Target, a flavodoxin-like domain-containing protein from Actinomycetota: MKGMVVYKSWWGSCKRIAEAIAEGLMETGHEVRLVAVEEAGKPDPSLDFVVIGAATRWPGAWPKIKRYAKRFTKKSFAGKPFATFSTGGSVNTDEPLTQASEVLYELLEARGLVALAPPFKAAIEGYKPPGKGEDRGTLPDSELTRAREFGRELGRKLSIGKPYST

Starting nanobody (VHH): QVKLQQSGGGLVQPGGSLRLSCAASESIREILRMGWYRQAPGNQRELVATIGLSGKKRYADSVKGRFTISRDNAKNTVYLQMNNLEPGDTAVYYCNLLAEVEEDYYANYWGQGTQVTVSS

The predicted pose of the binder on its target:
């Protein structure tokens, strides 16, 4: 199948997750366009599937990737498979921030796309925001391994037509 | 500021029914997803059911066929109809909303919790 992996990243960690997911998809026999949201252009109705994600830096952040998700019209994209992903420093904390993948998931599902999986949430370790010792954190190699396997699992589901469902 | 008010719950015998409600107390731009979670003593909070903006419903395997989620968008209210209740359904039930409260600002909101007890 032919699809896209579109991402918004600042420091490179979310791009690395997007690359790993794209590799997993390609390993299962799919053609994938990997692209930053700034370069994606209009959503292409000829795509068979969409994977979309962003770094979660602040609550409600990332208007560009959210606006891009809103451009997937029901008329052109209803019934097409999708998945979402994010990176975030709070993922493994007691009170995680709302992750970008959760919002993107609901936005695309509302537009009639069909989820292949729950939102994929990669944890950034050691992140400290400005004013608290500031640290970009580290994306563990285990998260990249999980992301590549997530991509393979998406690819297997695409091949058998099995959506994420009840 | 969004606040969630839960109602319903209580003590019921096995095989009985309960209906939970959860209403948002403030104006909200849009609610993308409403849901119910539960937590029994000594366990992690687990998903029970969700309903998305399109009306798509999802259920935990343990409650499929017995529980029904619904939403009333005009009242910003989510319901959980719980039928054929079992002792294993005993837990505190929490409602959850993923909502847009300002343009492009999304957050999760949680209700205070409602005890459901199923005992013979």

Residues are numbered sequentially along each chain, without an antibody numbering scheme. Mutations always refer to the binder. Every structure and outcome described here was computed, and none was measured.

The site centered on a target helix carrying E102, V103, Y105, E106, L107, E109 and A110. Around it lay the target's helical K66 and loop residues including W58 to G60, T98 and the tail from Y164 to T166. The starting binder met the central helix with all three CDRs, while CDR3 also reached toward target K66 and CDR2 toward the tail.

## Candidate 1

R58Y+D104Y was predicted to be severely damaging relative to the starting design. Binder R58, in CDR2, had formed a salt bridge with target E109 and hydrogen bonds to target Y105 and the Y164 backbone. Binder D104, in CDR3, had lain against target K66 and paired with K70. The variant found no reliable pose. Both tyrosines removed a complementary charge, but their effects could not be separated.

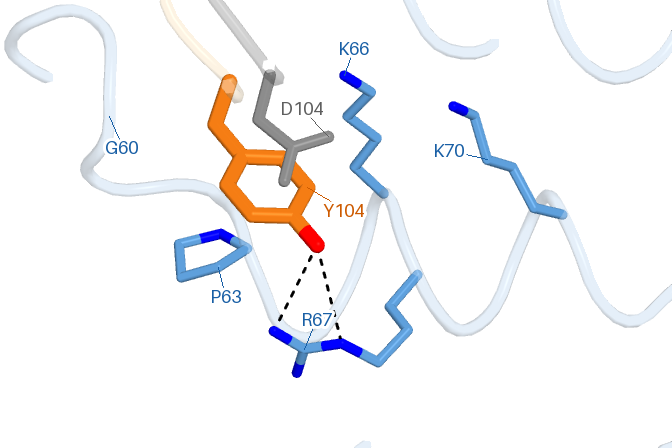
D104Y near target K66, R67 and K70, with the old side chain in gray, the new one in orange and target residues in blue. Each close-up shows one of several predicted models, with close polar atoms joined by dashes; the text follows the consensus of the predictions, so the two can differ.

## Candidate 2

D104Y+Y106L was predicted to be highly damaging. Besides removing the aspartate, it shrank binder Y106, whose ring had rested on target K66 and V103. With no dependable binding mode to inspect, the loss of charge, the loss of aromatic surface or both could have been responsible.

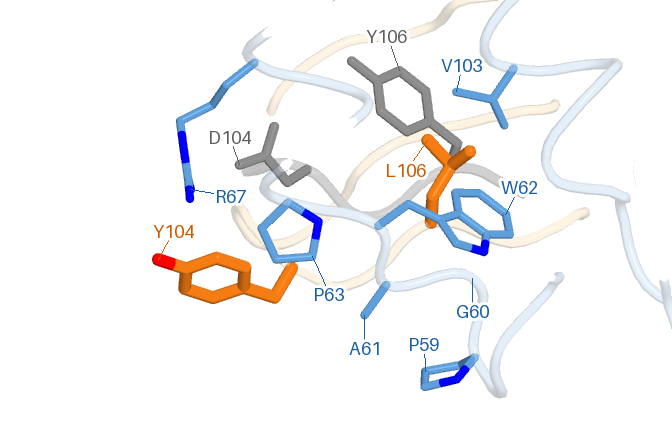
Y106L and D104Y near target P59, G60, R67 and V103.

## Candidate 3

For L32G+Y105S, the predicted effect was strongly damaging. Binder L32, in CDR1, had covered target E106 and L107, and binder Y105, in CDR3, had leaned on target P59. Stripping both side chains probably removed needed packing, though the pose was too uncertain to show this.

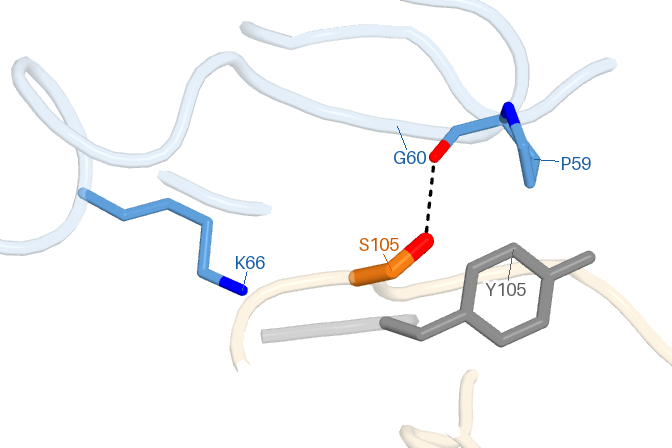
Y105S near target P59, G60 and K66.

## Candidate 4

D104S alone was predicted to be damaging. The serine hydrogen-bonded to target K66 and made a backbone hydrogen bond with G60, but the salt bridge to K70 was gone. Elsewhere, binder E100 paired with target K66, and framework K64 lost its bond to target T166. A neutral hydrogen bond seemed a poor substitute for a negative charge beside these lysines.

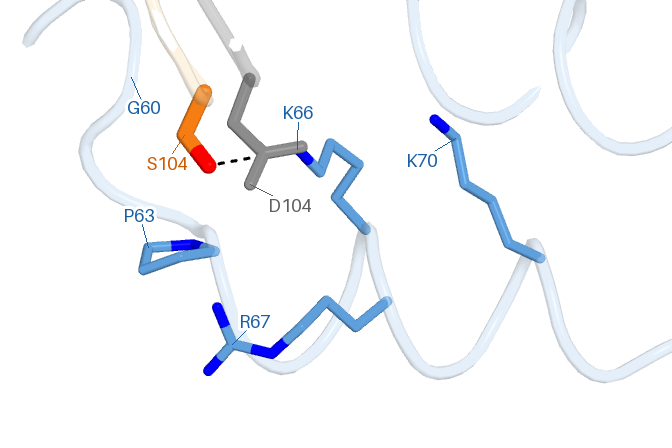
D104S near target G60, K66 and K70.

## Candidate 5

D104T was also predicted to be damaging. No trustworthy pose emerged, so the threonine's contacts were unknown. Like serine, it offered a hydroxyl without a charge, supporting the inference that this basic patch of the target preferred a carboxylate.

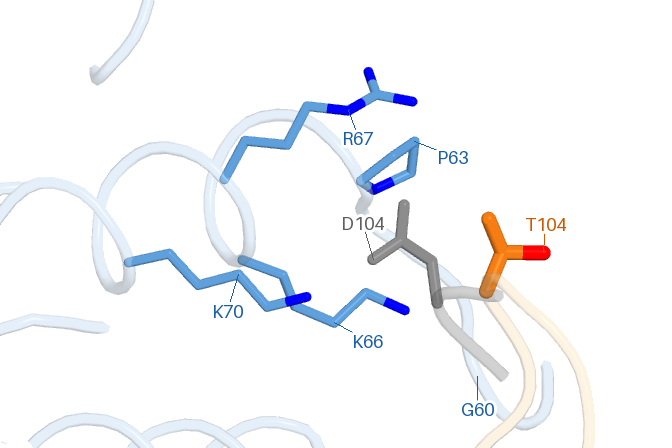
D104T, with the variant laid onto the earlier design's pose, near target K66, R67 and K70.

## Candidate 6

E102V, in CDR3, was predicted to be advantageous and was carried forward. Neither the glutamate nor the valine touched the target consistently. Binder K64 lost its hydrogen bond to target T166, and binder N108 lost one to the target's own E102, so the contacts did not explain the gain. Removing a negative charge may have suited an acidic target helix.

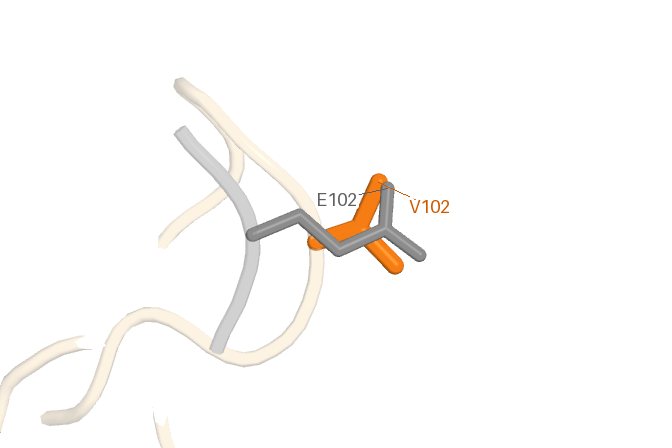
E102V, with no target residue close enough to be drawn.

## Candidate 7

Against the best design so far, now carrying E102V, S54D was predicted to be damaging. The CDR2 serine had only grazed target E109 and A110, whereas the aspartate pressed against A110. That closer contact plausibly came at the cost of placing a negative charge near E109.

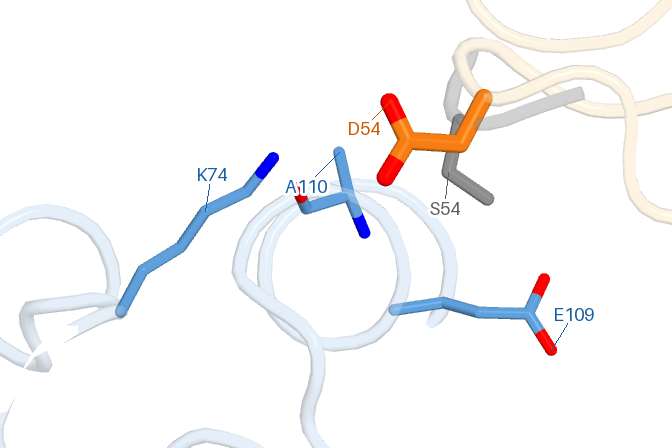
S54D near target K74, E109 and A110.

## Candidate 8

A107P+N108Q was predicted to be advantageous, and both mutations joined E102V in the best design so far. The proline, like the alanine, only brushed target T98. Binder N108 had hydrogen-bonded to T98, while the longer glutamine reached target E102. Binder L98 moved from target E102 onto T98, and binder Y106 gained a backbone hydrogen bond to T98, although salt bridges to target E106 and R67 were lost. A stiffer CDR3, a longer amide or both may have helped.

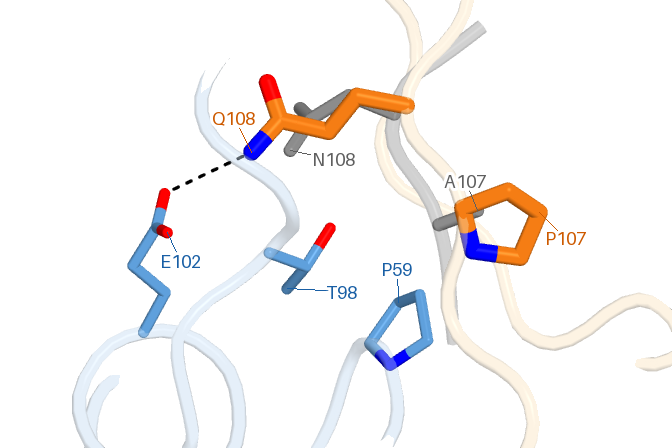
N108Q and A107P near target P59, T98 and E102.

## Candidate 9

R58S+E100Q was predicted to be damaging. Binder R58 had linked target Y105, E109 and the tail, but the short serine hardly reached Y164. In CDR3, the glutamine lost the salt bridge that binder E100 had made with target K66. New hydrogen bonds from binder S54 to target E109 and binder E103 to target K66 apparently did not compensate. Either lost charge could have mattered.

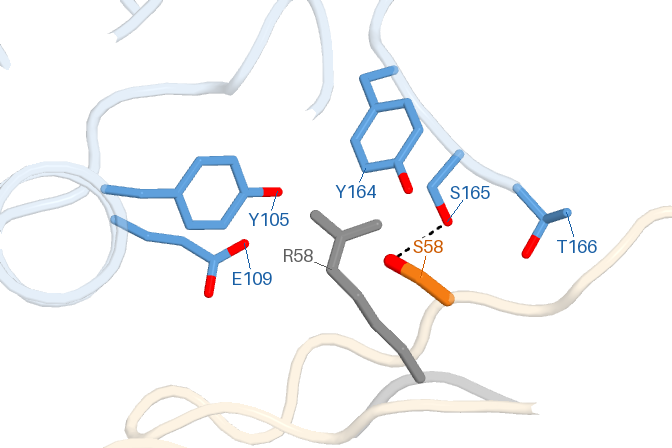
R58S near target Y105, E109 and Y164 to T166.

## Candidate 10

The prediction for L98Y+Y106L was that it would be very damaging. Binder Y98 kept the leucine's contact with target T98 and added packing and a hydrogen bond to target E102, while binder Q108 lost its bond to that glutamate. Binder L106 still met target T98 and V103 but gave up the tyrosine's contacts with G60 and K66. Both candidates containing Y106L fared badly, suggesting a need for the ring and hydroxyl, although neither isolated that mutation.

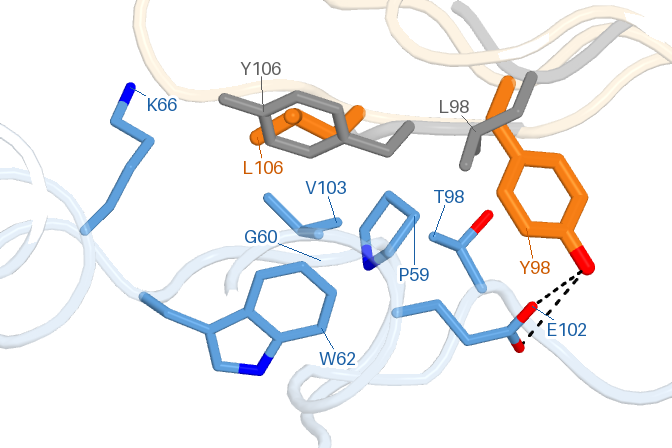
Y106L and L98Y near target G60, K66, T98, E102 and V103.

## Candidate 11

P107T was predicted to be damaging. Both residues made only glancing contact with target T98, but neighboring binder Y106 lost its backbone hydrogen bond to T98. Binder R33 regained a salt bridge with target E106, to no net benefit. The proline probably contributed by holding the loop in shape.

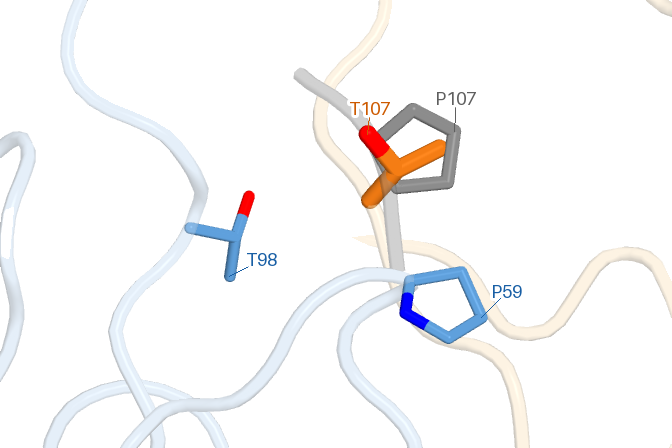
P107T near target P59 and T98.

## Candidate 12

D104G+P107A was predicted to be badly damaging, and no convincing pose was found. It removed the salt bridge from binder D104 to target K66 and undid the proline beside target T98. Both mutations would be expected to loosen CDR3, so flexibility may have compounded the lost charge.

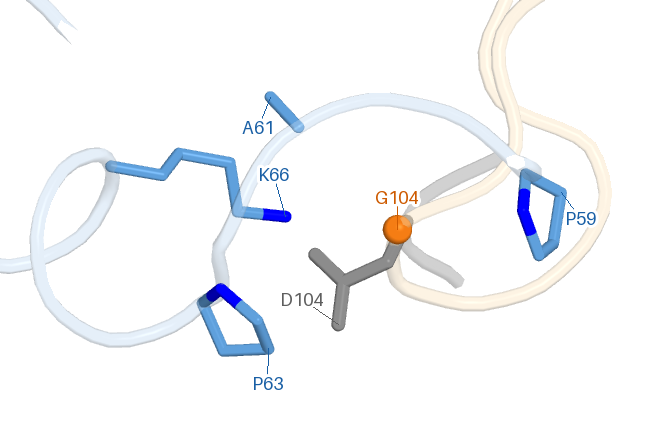
D104G near target P59, P63 and K66.

## Candidate 13

Modelling predicted L32S+P107D to be severely damaging and left the binding mode unresolved. Binder L32 had been packed against target V103 and E106, a surface that a small polar serine would cover poorly. The aspartate also replaced the proline near target T98, so neither mutation could be blamed alone.

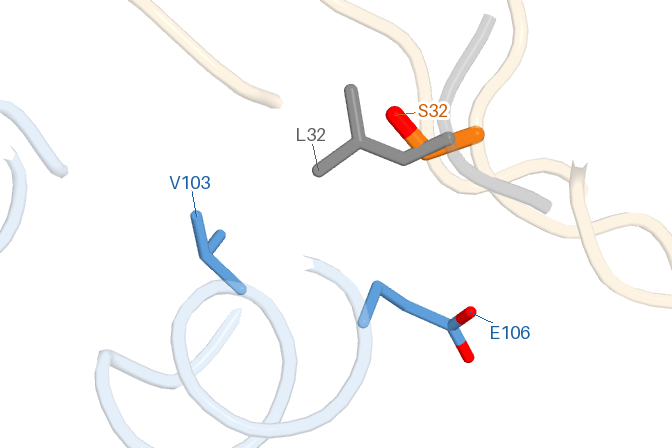
L32S near target V103 and E106.

## Candidate 14

Y59R was predicted to be tolerated, with essentially no change, and was not kept. This CDR2 tyrosine had hydrogen-bonded to target T166 through its backbone, whereas the arginine made only marginal contact. That bond at the edge of the site appeared dispensable.

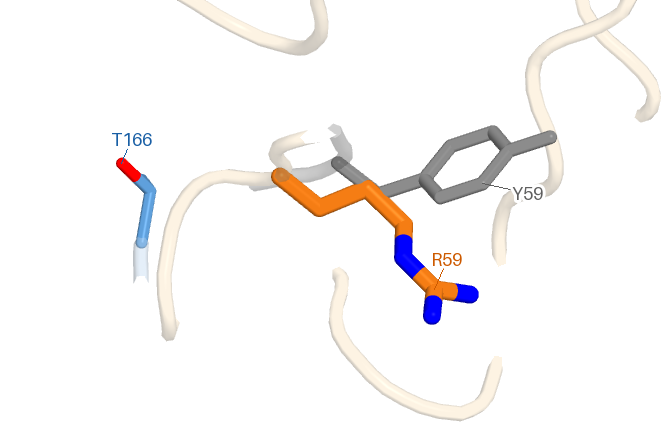
Y59R near target T166.

## Candidate 15

E30R+V101I was predicted to be advantageous, and both mutations were added to the best design so far. Neither original residue had a stable target contact. Binder R30, in CDR1, now skimmed target L107, while I101, in CDR3, still had no steady partner. The clearer changes were in CDR2: L53 gained a backbone hydrogen bond to target E106, S54 settled against target E109, and K56 took over packing on target T166 from R58. Binder E100 lost its salt bridge with target K66. A more positive binder may have suited the acidic helix, but neither mutation was tested alone.

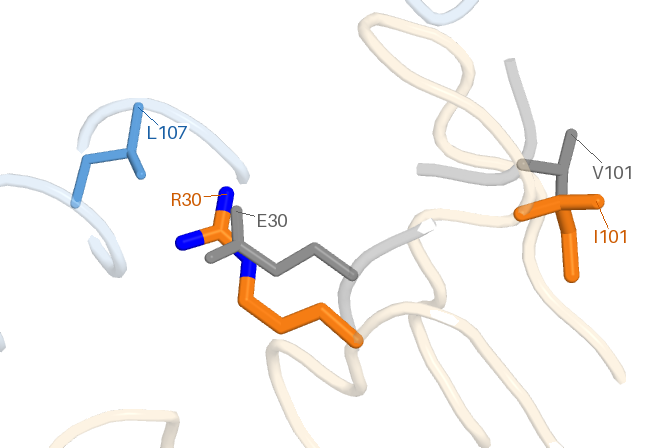
E30R and V101I, with target L107.

## Candidate 16

L53N was predicted to be highly damaging. The CDR2 leucine had covered target E106 and A110 and hydrogen-bonded to E106 through its backbone, while the asparagine scarcely touched E106. Binder L32, S54 and K64 also lost contacts with target V103, E109 and T166, respectively. The leucine's nonpolar bulk seemed to seat the binder along the helix.

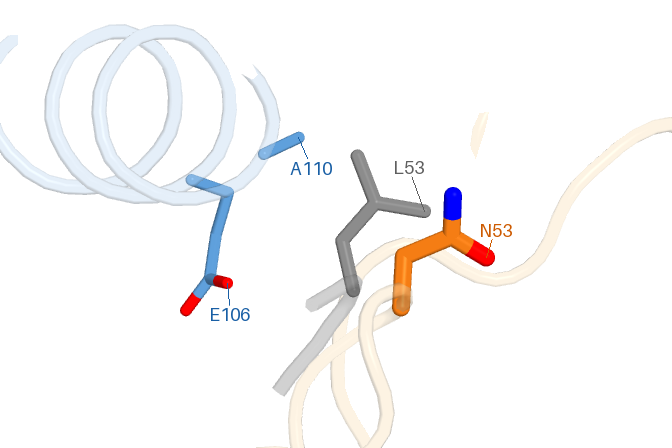
L53N near target E106 and A110.

## Candidate 17

L53I+Q108N was predicted to be strongly damaging. Isoleucine only grazed target E106 and A110, and binder S54 slipped off target E109. Binder N108 lost the glutamine's bond to target E102, instead engaging target P96, L97 and T98, while binder Y106 lost its backbone bond to target P59. Since isoleucine is also hydrophobic, its poor contact suggested that shape mattered at position 53, though the shorter amide may have shared the blame.

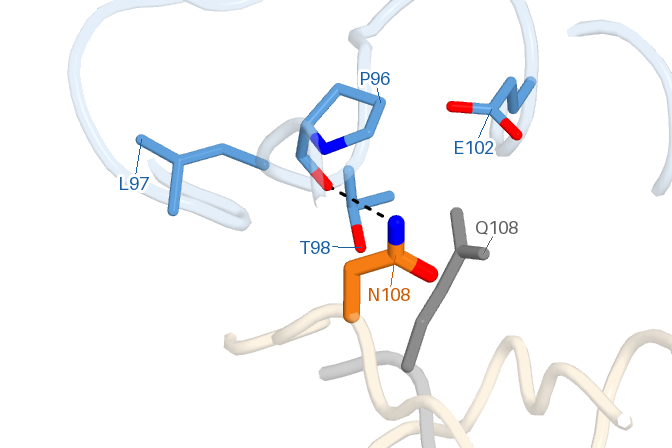
Q108N near target P96, L97, T98 and E102.

## The final design

Candidate 15 was the best overall. It carried E30R+V101I+E102V+A107P+N108Q and was predicted to be a large improvement on the start, with a well-defined modelled interface.

Final sequence: QVKLQQSGGGLVQPGGSLRLSCAASESIRRILRMGWYRQAPGNQRELVATIGLSGKKRYADSVKGRFTISRDNAKNTVYLQMNNLEPGDTAVYYCNLLAEIVEDYYPQYWGQGTQVTVSS

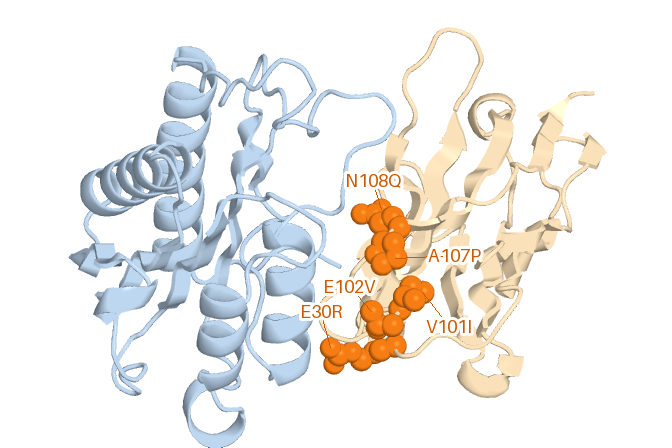
The whole final complex, with the target in pale blue, the binder in pale orange and side chains that differ from the start as orange spheres.

## What the target wants

Along the central helix, the predictions favored nonpolar packing alongside positive charge. Binder L32 covered target V103 and E106, and binder L53 covered E106 and A110. Binder R33 paired with target E102, while binder R58 paired with target E109 and hydrogen-bonded to the tail.

In CDR3, they favored an acidic residue at 104 facing target K66, tyrosines at 105 and 106 against the target's W58 to G60 loop, proline at 107, and glutamine at 108 reaching target T98 and E102. The evidence was most direct for binder L53, D104 and P107, where single mutations were damaging. The other preferences rested on contacts or paired mutations.

The predictions argued against neutralizing binder position 104, placing an acid at 54, replacing the proline, or shrinking the side chains that packed on the target. The favored changes mostly lay outside the main contacts, reducing negative charge or possibly steadying CDR3 while leaving those anchors in place.